Reading substitutions in an antibody against a HicA family toxin

The target is a bacterial addiction module toxin of the HicA family: MTRLRLVTYRELRKVAESCGFEWKRRQGSHNSFKNPEGRIIVIPDHGAQVIVRPLLRKILRDMGISVDEYHKILEKL

The starting binder is an antibody Fv: VH: EVQLVQSGAEVKKPGESLKISCKGSGYNIDDGRMGWVRQMPGKGLEWMGDISFFDSFINYSEKFKVQVTISADKSISTAYLQWSSLKASDTAMYYCARFPEFYLTDDPNDREYWGQGTLVTVSS VL: DIVMTQTPLSLSVTPGQPASISCRSSQSVDKFILYNGLHWYLQKPGQSPQLLIYKISNRASGVPDRFSGSGSGTDFTLKISRVEAEDVGVYYCSQALPGLRTFGQGTKVEIK

The predicted pose of the binder on its target:
Amino acid sequence: MTRLRLVTYRELRKVAESCGFEWKRRQGSHNSFKNPEGRIIVIPDHGAQVIVRPLLRKILRDMGISVDEYHKILEKL
Amino acid sequence: EVQLVQSGAEVKKPGESLKISCKGSGYNIDDGRMGWVRQMPGKGLEWMGDISFFDSFINYSEKFKVQVTISADKSISTAYLQWSSLKASDTAMYYCARFPEFYLTDDPNDREYWGQGTLVTVSS
Amino acid sequence: DIVMTQTPLSLSVTPGQPASISCRSSQSVDKFILYNGLHWYLQKPGQSPQLLIYKISNRASGVPDRFSGSGSGTDFTLKISRVEAEDVGVYYCSQALPGLRTFGQGTKVEIK
């Protein structure tokens, strides 16, 4: 049974950067990142608030990683 | 048990189309990527591209991106490599391989697997 | 595009002796913490390639400890401490960055 671990912007940014995503720009709270494949993700920065589950699932899908991969990545960081 | 089973050998003529397949089983197909690797007779390995079953995202080697089409049908866990018009220089062994994205653990679902190869012969 | 250059392209080794294969990339391939994707493969005669070493120095499941990998940046080495008859085949280094995989030319290892 795998439960999606919720994280803040700072934590998800670390995951994204470890996966090859580089920050590109900010518009409001939204931070855009791009990886060498040309994938683009947008992560909102609301400080200590965790990213809500539906949005987190969307961002992970846009990163091209599964929930299981995400949890394994979190354990190594 | 993880298996990557490729379609059988093909003998074709220049100008004909071809679609070969690779079916994966025994692991979480949404994790990692299914790649295609060419090996010309007596030559080394060349990565052609890959596809994710998770979101159908395709990467092509710059060399191959205008020569072949990579696709997948997730409902039958199968990836495809396709030519619209074969050339004699397409004669080669074609492997599929499942590449884990990050090689995070030594668990079977994080391991790399290779198909048996599909020999394609294109002759006049 | 990243070019992977192996040296030597061919080795003839007396059984029980060490062997060393060098792999050089045209760009750094250890840029990202999780991707550091310099891998080594063996293709035995008539077989599909098989992963030997992943992420520079990690042995794949079932690979004997006589195989070891090392290196950083652009320079990498595969060592076989004692070559055995079953080690015959073609060895490839490979880089794997997001969206790009490249193999070296291969190093044929034979027993003399």
């Amino acid at each position: 049974m795998t439960r999606l671990r919720l994280v803040t912007y700072r934590e998800l940014r670390k995951v994204a950067e470890s996966c090859g995503f580089e920050w590109k720009r900010r518009q409001g709270s939204h931070n855009s990142f791009k990886n060498p494949e040309g994938r683009i993700i947008v992560i909102p920065d609301h400080g200590a608030q965790v990213i809500v589950r539906p949005l987190l699932r969307k961002i992970l899908r846009d990163m091209g990683i599964s929930v299981d991969e995400y949890h394994k990545i979190l354990e190594k960081l | 048990e993880v298996q990557l089973v490729q379609s059988g050998a093909e003998v074709k003529k220049p100008g004909e189309s071809l679609k070969i397949s690779c079916k994966g089983s025994g692991y979480n197909i949404d994790d990692g990527r299914m790649g295609w690797v060419r090996q010309m007779p007596g030559k080394g390995l060349e990565w052609m591209g890959d596809i994710s079953f998770f979101d159908s995202f395709i990467n092509y080697s710059e060399k191959f991106k205008v020569q072949v089409t990579i696709s997948a049908d997730k409902s039958i866990s199968t990836a495809y490599l396709q030519w619209s018009s074969l050339k004699a220089s397409d004669t080669a062994m074609y492997y599929c391989a499942r590449f884990p994205e990050f090689y995070l653990t030594d668990d079977p679902n994080d391991r790399e697997y290779w198909g048996q190869g599909t020999l394609v012969t294109v002759s006049s | 595009d990243i070019v992977m250059t192996q040296t030597p392209l061919s080795l003839s080794v007396t059984p029980g002796q060490p062997a060393s294969i060098s792999c050089r990339s045209s760009q750094s391939v250890d840029k990202f913490i999780l991707y550091n994707g310099l891998h080594w493969y063996l293709q035995k005669p008539g077989q599909s390639p098989q992963l030997l070493i992943y992420k520079i120095s990690n042995r794949a499941s079932g690979v004997p400890d006589r195989f070891s990998g090392s290196g950083s940046g652009t320079d990498f080495t595969l060592k076989i401490s004692r070559v055995e008859a079953e080690d015959v085949g073609v060895y490839y280094c490979s880089q794997a960055l997001p969206g790009l995989r490249t193999f070296g030319q291969g190093t044929k290892v034979e027993i003399k």

Antibody residues carry H: for the heavy chain or L: for the light chain, and target residues have no prefix. Numbering is sequential along each chain. The site includes the target's helical residues S18, C19, R61, D68, E69, K72, I73 and K76, loop residues G20, P36, E37 and G64 to S66, and R39 on a strand. All structures and binding effects here are computed, not measured.

Each mutant is compared with the parent sequence, meaning the best design so far, and its substitutions are carried forward only where stated.

Mutant 1. H:N28K/H:L104Y changes an asparagine that grazes D68 and a CDR-H3 leucine that rests against K72, I73 and K76, with a backbone hydrogen bond to K76. True or false: this mutant binds less tightly than the parent sequence? Prediction: true. Its placement on the target is uncertain, and neither substitution can be blamed alone.

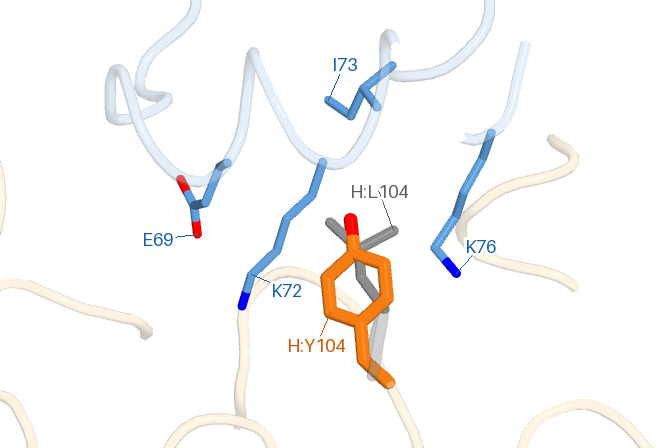
H:L104Y is shown with the old side chain in gray, the new one in orange, and target residues E69, K72, I73 and K76 in blue. The close-ups each come from a single predicted structure, whose polar contacts are dashed; the text follows the consensus of the predictions, so the two can differ.

Mutant 2. H:G32H/H:D107N replaces a CDR-H1 glycine just touching E69 and a CDR-H3 aspartate just touching K72. Would the antibody hold on more firmly? Prediction: no, far less firmly. No reliable pose emerges. Crowding by histidine or the loss of a negative charge near K72 could each contribute.

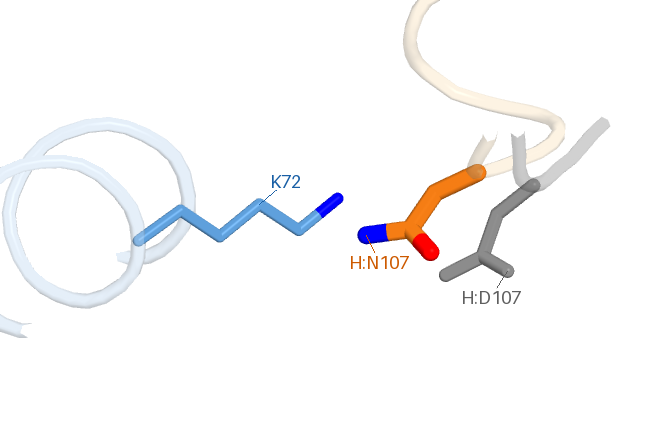
H:D107N is shown near K72, with the mutant overlaid on the parent's pose.

Mutant 3. H:F54Q puts glutamine in CDR-H2, where phenylalanine lies against R61, G64, I65 and S66. Should it be avoided? Prediction: yes, binding drops. The new contacts are uncertain, but a polar amide is probably a poor replacement for a nonpolar ring covering this patch.

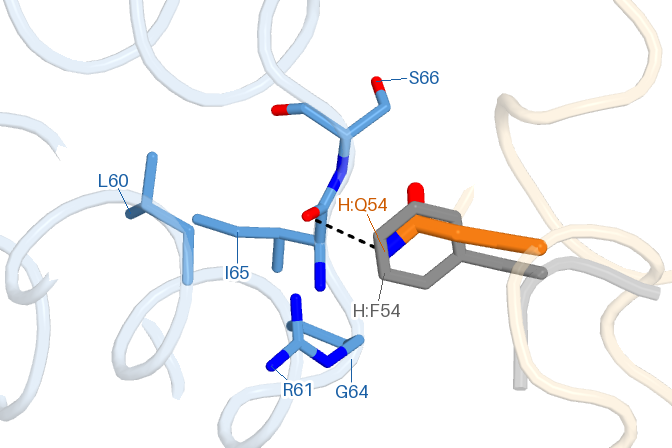
H:F54Q is shown with L60, R61, G64, I65 and S66.

Mutant 4. H:D110N neutralizes a CDR-H3 aspartate that forms a salt bridge with K72. True or false: binding is weaker than with the parent sequence? Prediction: true. The modelled pose is unreliable, but because asparagine is close to aspartate in size, the missing charge is the likely cause.

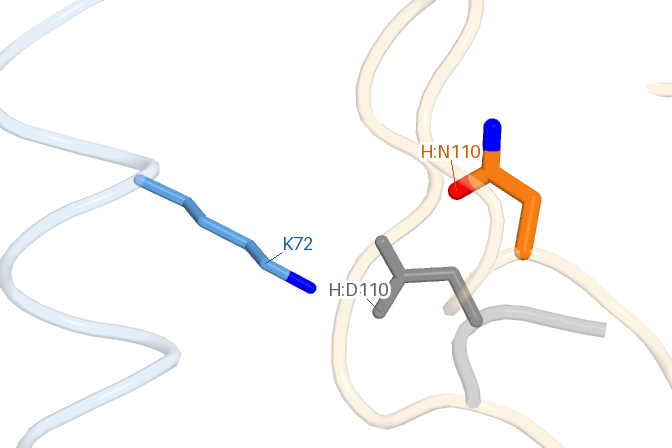
H:D110N is shown beside K72, with the mutant overlaid on the parent's pose.

Mutant 5. L:F32M/L:I33L alters two neighbors in CDR-L1, a phenylalanine lying on G20 and P36 and an isoleucine that brushes S18. Would the pair give a firmer hold? Prediction: no, a looser one. The contacts cannot be assigned with confidence. Flexible methionine may cover glycine and proline less well than a flat ring does, although this mutant does not separate the two substitutions.

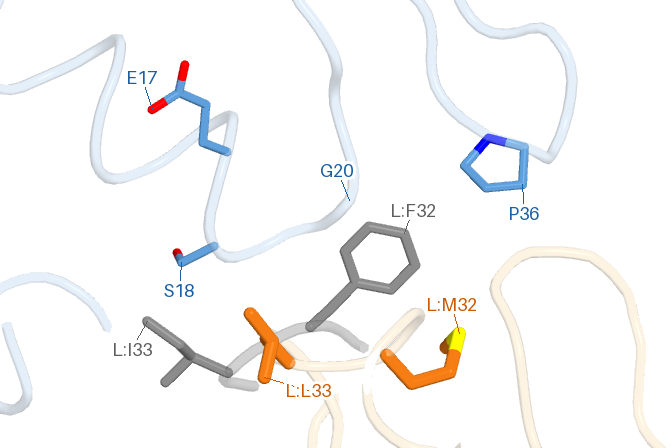
L:F32M/L:I33L is overlaid on the parent's pose, with E17, S18, G20 and P36.

Mutant 6. L:G99D adds an acidic side chain to CDR-L3, where glycine only skims E37. Is this one to avoid? Prediction: yes, binding weakens. With no dependable structure to inspect, repulsion from E37 and the loss of glycine's backbone freedom remain only possibilities.

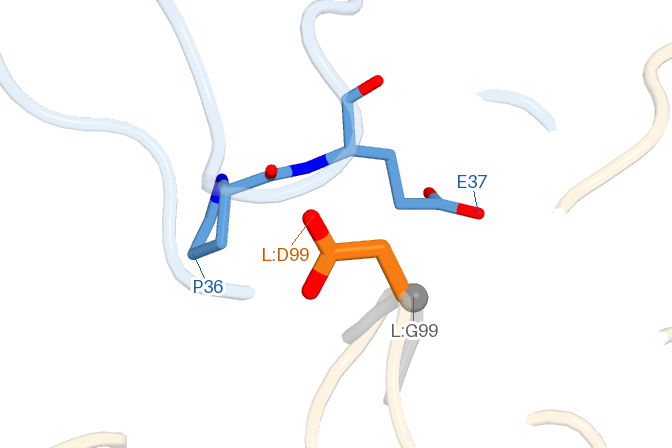
L:G99D is overlaid on the parent's pose, with P36 and E37.

Mutant 7. L:L34T replaces a CDR-L1 leucine nestled against S18 and I73. True or false: the mutant binds less tightly? Prediction: true, and by a large margin. Its pose is unresolved, but threonine is shorter and more polar, and it plausibly fails to span the two helical residues.

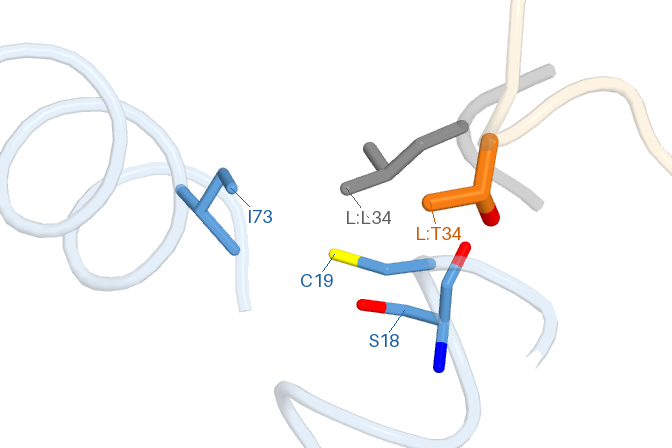
L:L34T is overlaid on the parent's pose, with S18, C19 and I73.

Mutant 8. H:L104Q changes only the leucine that sits against K72, I73 and K76. Would glutamine grip the target more firmly? Prediction: no, much less firmly. No trustworthy arrangement is found. I73 and the hydrocarbon stems of the lysines probably form a greasy surface that suits leucine better than an amide.

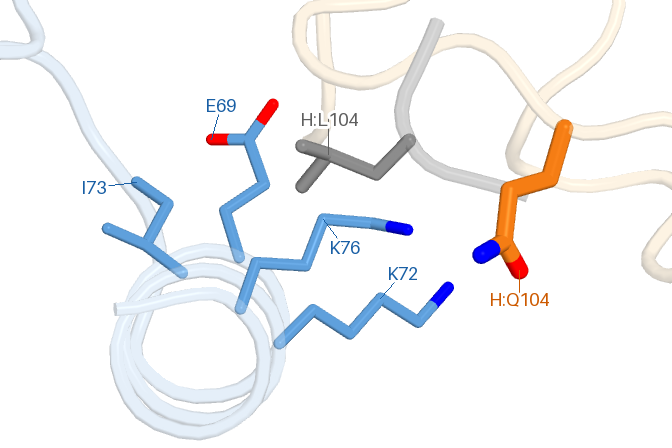
H:L104Q is overlaid on the parent's pose, with E69, K72, I73 and K76.

Mutant 9. H:N59S shortens a CDR-H2 asparagine that both leans on E37 and hydrogen bonds to it. Should it be avoided? Prediction: not necessarily, since binding is about equal. Serine gives up the packing but keeps the hydrogen bond, and the L:G99 backbone gains another to E37, which may even out the exchange. The parent sequence stays.

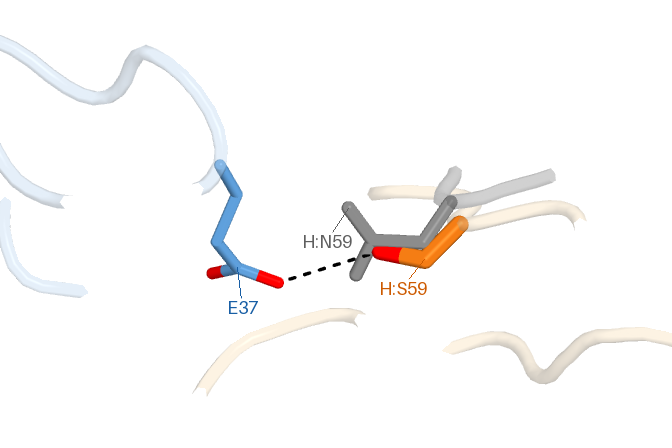
H:N59S is shown beside E37.

Mutant 10. L:G99E puts a longer acid in place of the glycine at the edge of E37. True or false: this mutant binds less tightly? Prediction: false, binding is roughly equal. The antibody adopts a different pose, in which glutamate has no lasting target contact. The contacts do not explain why it fares better than aspartate, and it is not carried forward.

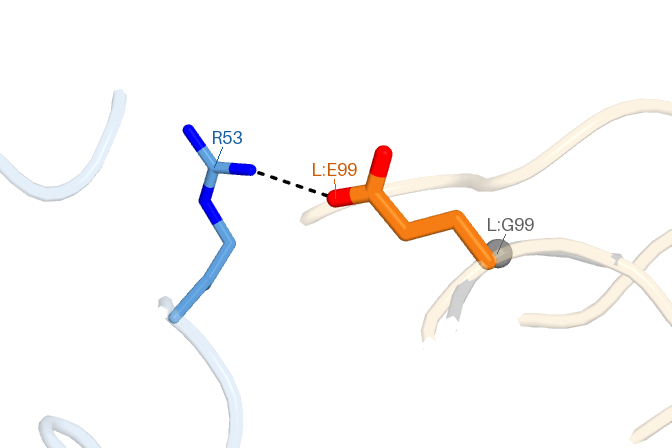
L:G99E is shown with R53, with the parent overlaid on the new pose.

Mutant 11. H:D31N changes a CDR-H1 aspartate that hydrogen bonds to S66, rests on E69 and lies near the charges of D68 and E69. Would asparagine hold the target more firmly? Prediction: yes, far more firmly. It keeps the S66 bond and the E69 packing and adds a hydrogen bond to D68, although H:L104 loses its packing against K76. The likely reason is that a neutral amide removes repulsion and can donate a hydrogen bond to an acid. This mutant becomes the parent sequence.

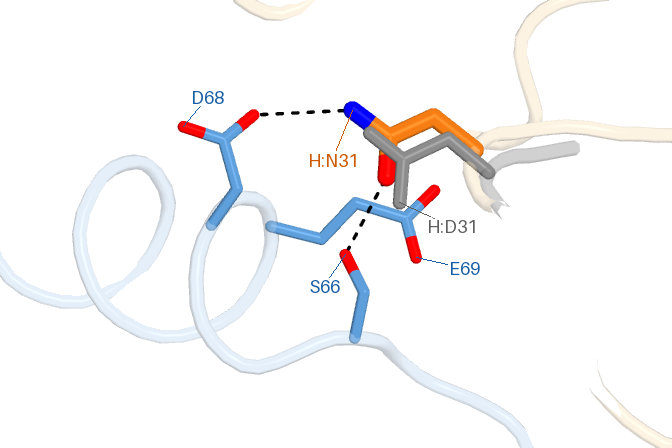
H:D31N is shown with S66, D68 and E69.

Mutant 12. H:F54G removes the side chain covering R61, G64, I65 and S66. Should it be avoided? Prediction: yes, binding falls. Glycine makes no stable contact. Elsewhere, the H:G32 backbone bond to E69 and the H:N59 packing against E37 disappear, and H:D110 lies near the like charge of D68. H:L104 gains packing against E69 and K76, apparently too little to offset the uncovered patch.

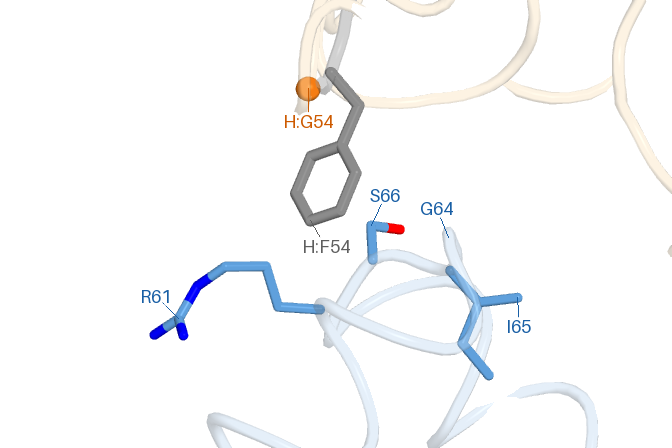
H:F54G is shown with R61, G64, I65 and S66.

Mutant 13. H:T105W puts a large ring in CDR-H3, where threonine makes only glancing contact with K72. True or false: the mutant binds less tightly than the parent sequence? Prediction: true. Tryptophan finds no consistent partner. H:L104 regains packing against K76 but loses I73 and its backbone bond to K76, while L:L34 loses a backbone bond with S18. The extra bulk seems to unsettle other contacts.

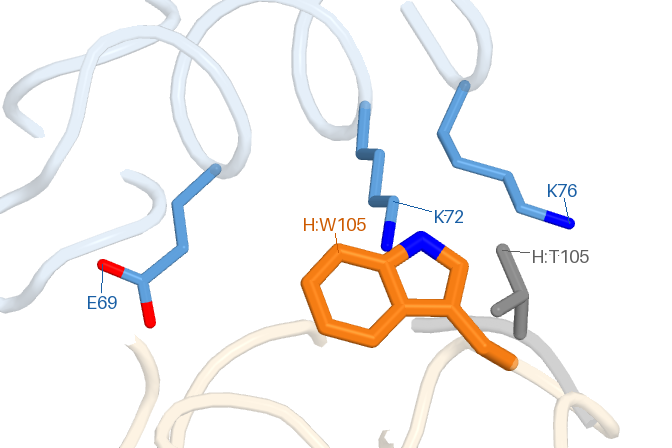
H:T105W is shown with E69, K72 and K76.

Mutant 14. L:F32Y/L:I33L changes the phenylalanine on G20 and P36 and the isoleucine that brushes S18. Would this pair tighten the hold? Prediction: yes. Tyrosine keeps both ring contacts and adds a hydrogen bond to E22, while leucine settles against S18. Mutant 5 shares L:I33L, so the contrast suggests that a ring matters at L:32, although their parents also differ at H:31. Neither substitution is tested alone, and both enter the parent sequence.

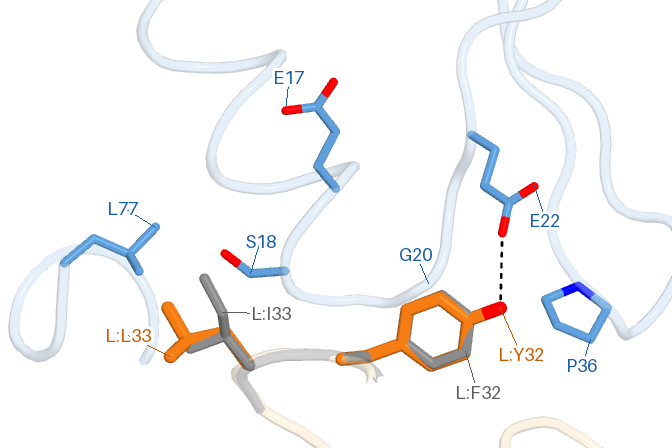
L:F32Y/L:I33L is shown with E17, S18, G20, E22, P36 and L77.

Mutant 15. L:L34V shortens the leucine that contacts S18 and I73 and shares a backbone-to-backbone hydrogen bond with S18. Is it best avoided? Prediction: yes, binding declines. Valine retains only the S18 packing, and L:L33 loses its own. Since valine and threonine both fall short, leucine's reach and shape probably matter as well as its nonpolar character.

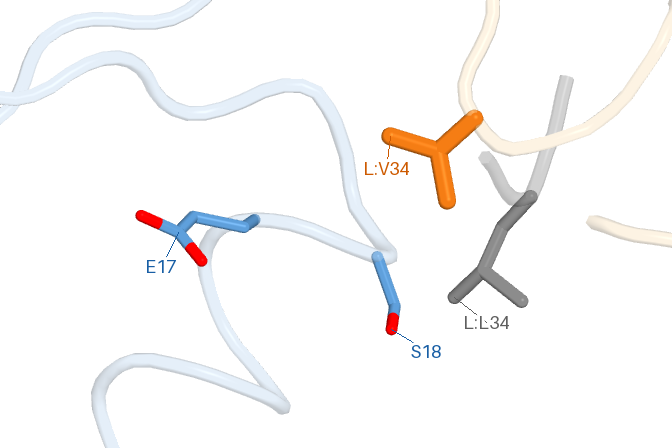
L:L34V is shown with E17 and S18, with the parent overlaid on the new pose.

Mutant 16. H:F54I exchanges the ring on R61, G64, I65 and S66 for a branched aliphatic side chain. True or false: the mutant binds less tightly? Prediction: false, it binds more tightly. Isoleucine keeps all four contacts and adds a backbone hydrogen bond to R61. H:L104 gains packing against E69, while L:Y32 loses its bond to E22. Taken with glutamine and glycine, this suggests that the patch needs nonpolar bulk and that a compact side chain fits better than a ring. The substitution is kept.

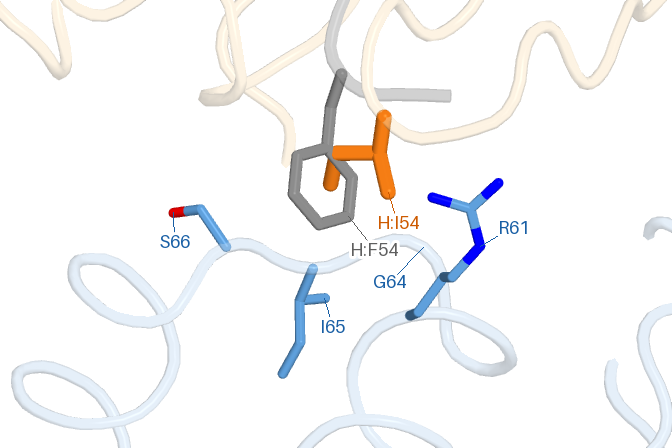
H:F54I is shown with R61, G64, I65 and S66.

The best design overall carries H:D31N/H:F54I/L:F32Y/L:I33L and is predicted to bind far better than the start: VH: EVQLVQSGAEVKKPGESLKISCKGSGYNIDNGRMGWVRQMPGKGLEWMGDISFIDSFINYSEKFKVQVTISADKSISTAYLQWSSLKASDTAMYYCARFPEFYLTDDPNDREYWGQGTLVTVSS VL: DIVMTQTPLSLSVTPGQPASISCRSSQSVDKYLLYNGLHWYLQKPGQSPQLLIYKISNRASGVPDRFSGSGSGTDFTLKISRVEAEDVGVYYCSQALPGLRTFGQGTKVEIK

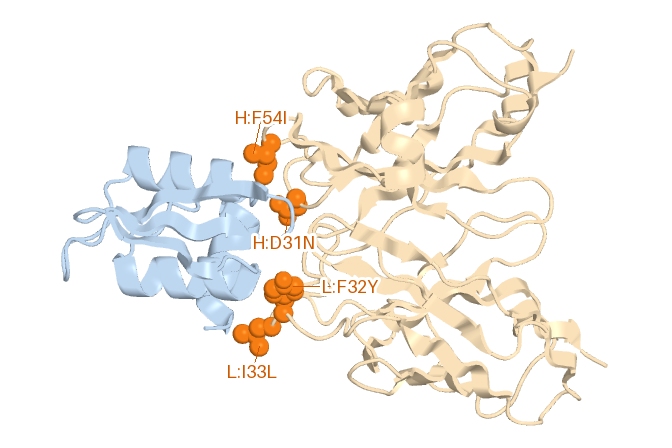
The final complex is shown with the target in pale blue, the antibody in pale orange, and the side chains that differ from the start as orange spheres.

The predictions favor matching charge locally. Beside the target's acidic D68 and E69, they prefer a neutral hydrogen bond donor, H:N31. One helical turn away, at K72, they prefer an acid, H:D110. The final model also has salt bridges from H:D107 to K72, H:R33 to E37 and H:D55 to R39, though no mutant isolates these.

For packing, the predictions favor isoleucine at H:54 against R61 and G64 to S66, and leucines at H:104 and L:34, both reaching I73 along with the untested H:F102. Tyrosine at L:32 over G20 and P36 is favored together with leucine at L:33, while H:59 accepts either asparagine or serine as a partner for E37. The changes expected to weaken binding are aspartate at H:31 or L:99, loss of the charge at H:110, glutamine at H:54 or H:104, glycine at H:54, a shorter side chain at L:34, and the bulk of tryptophan at H:105.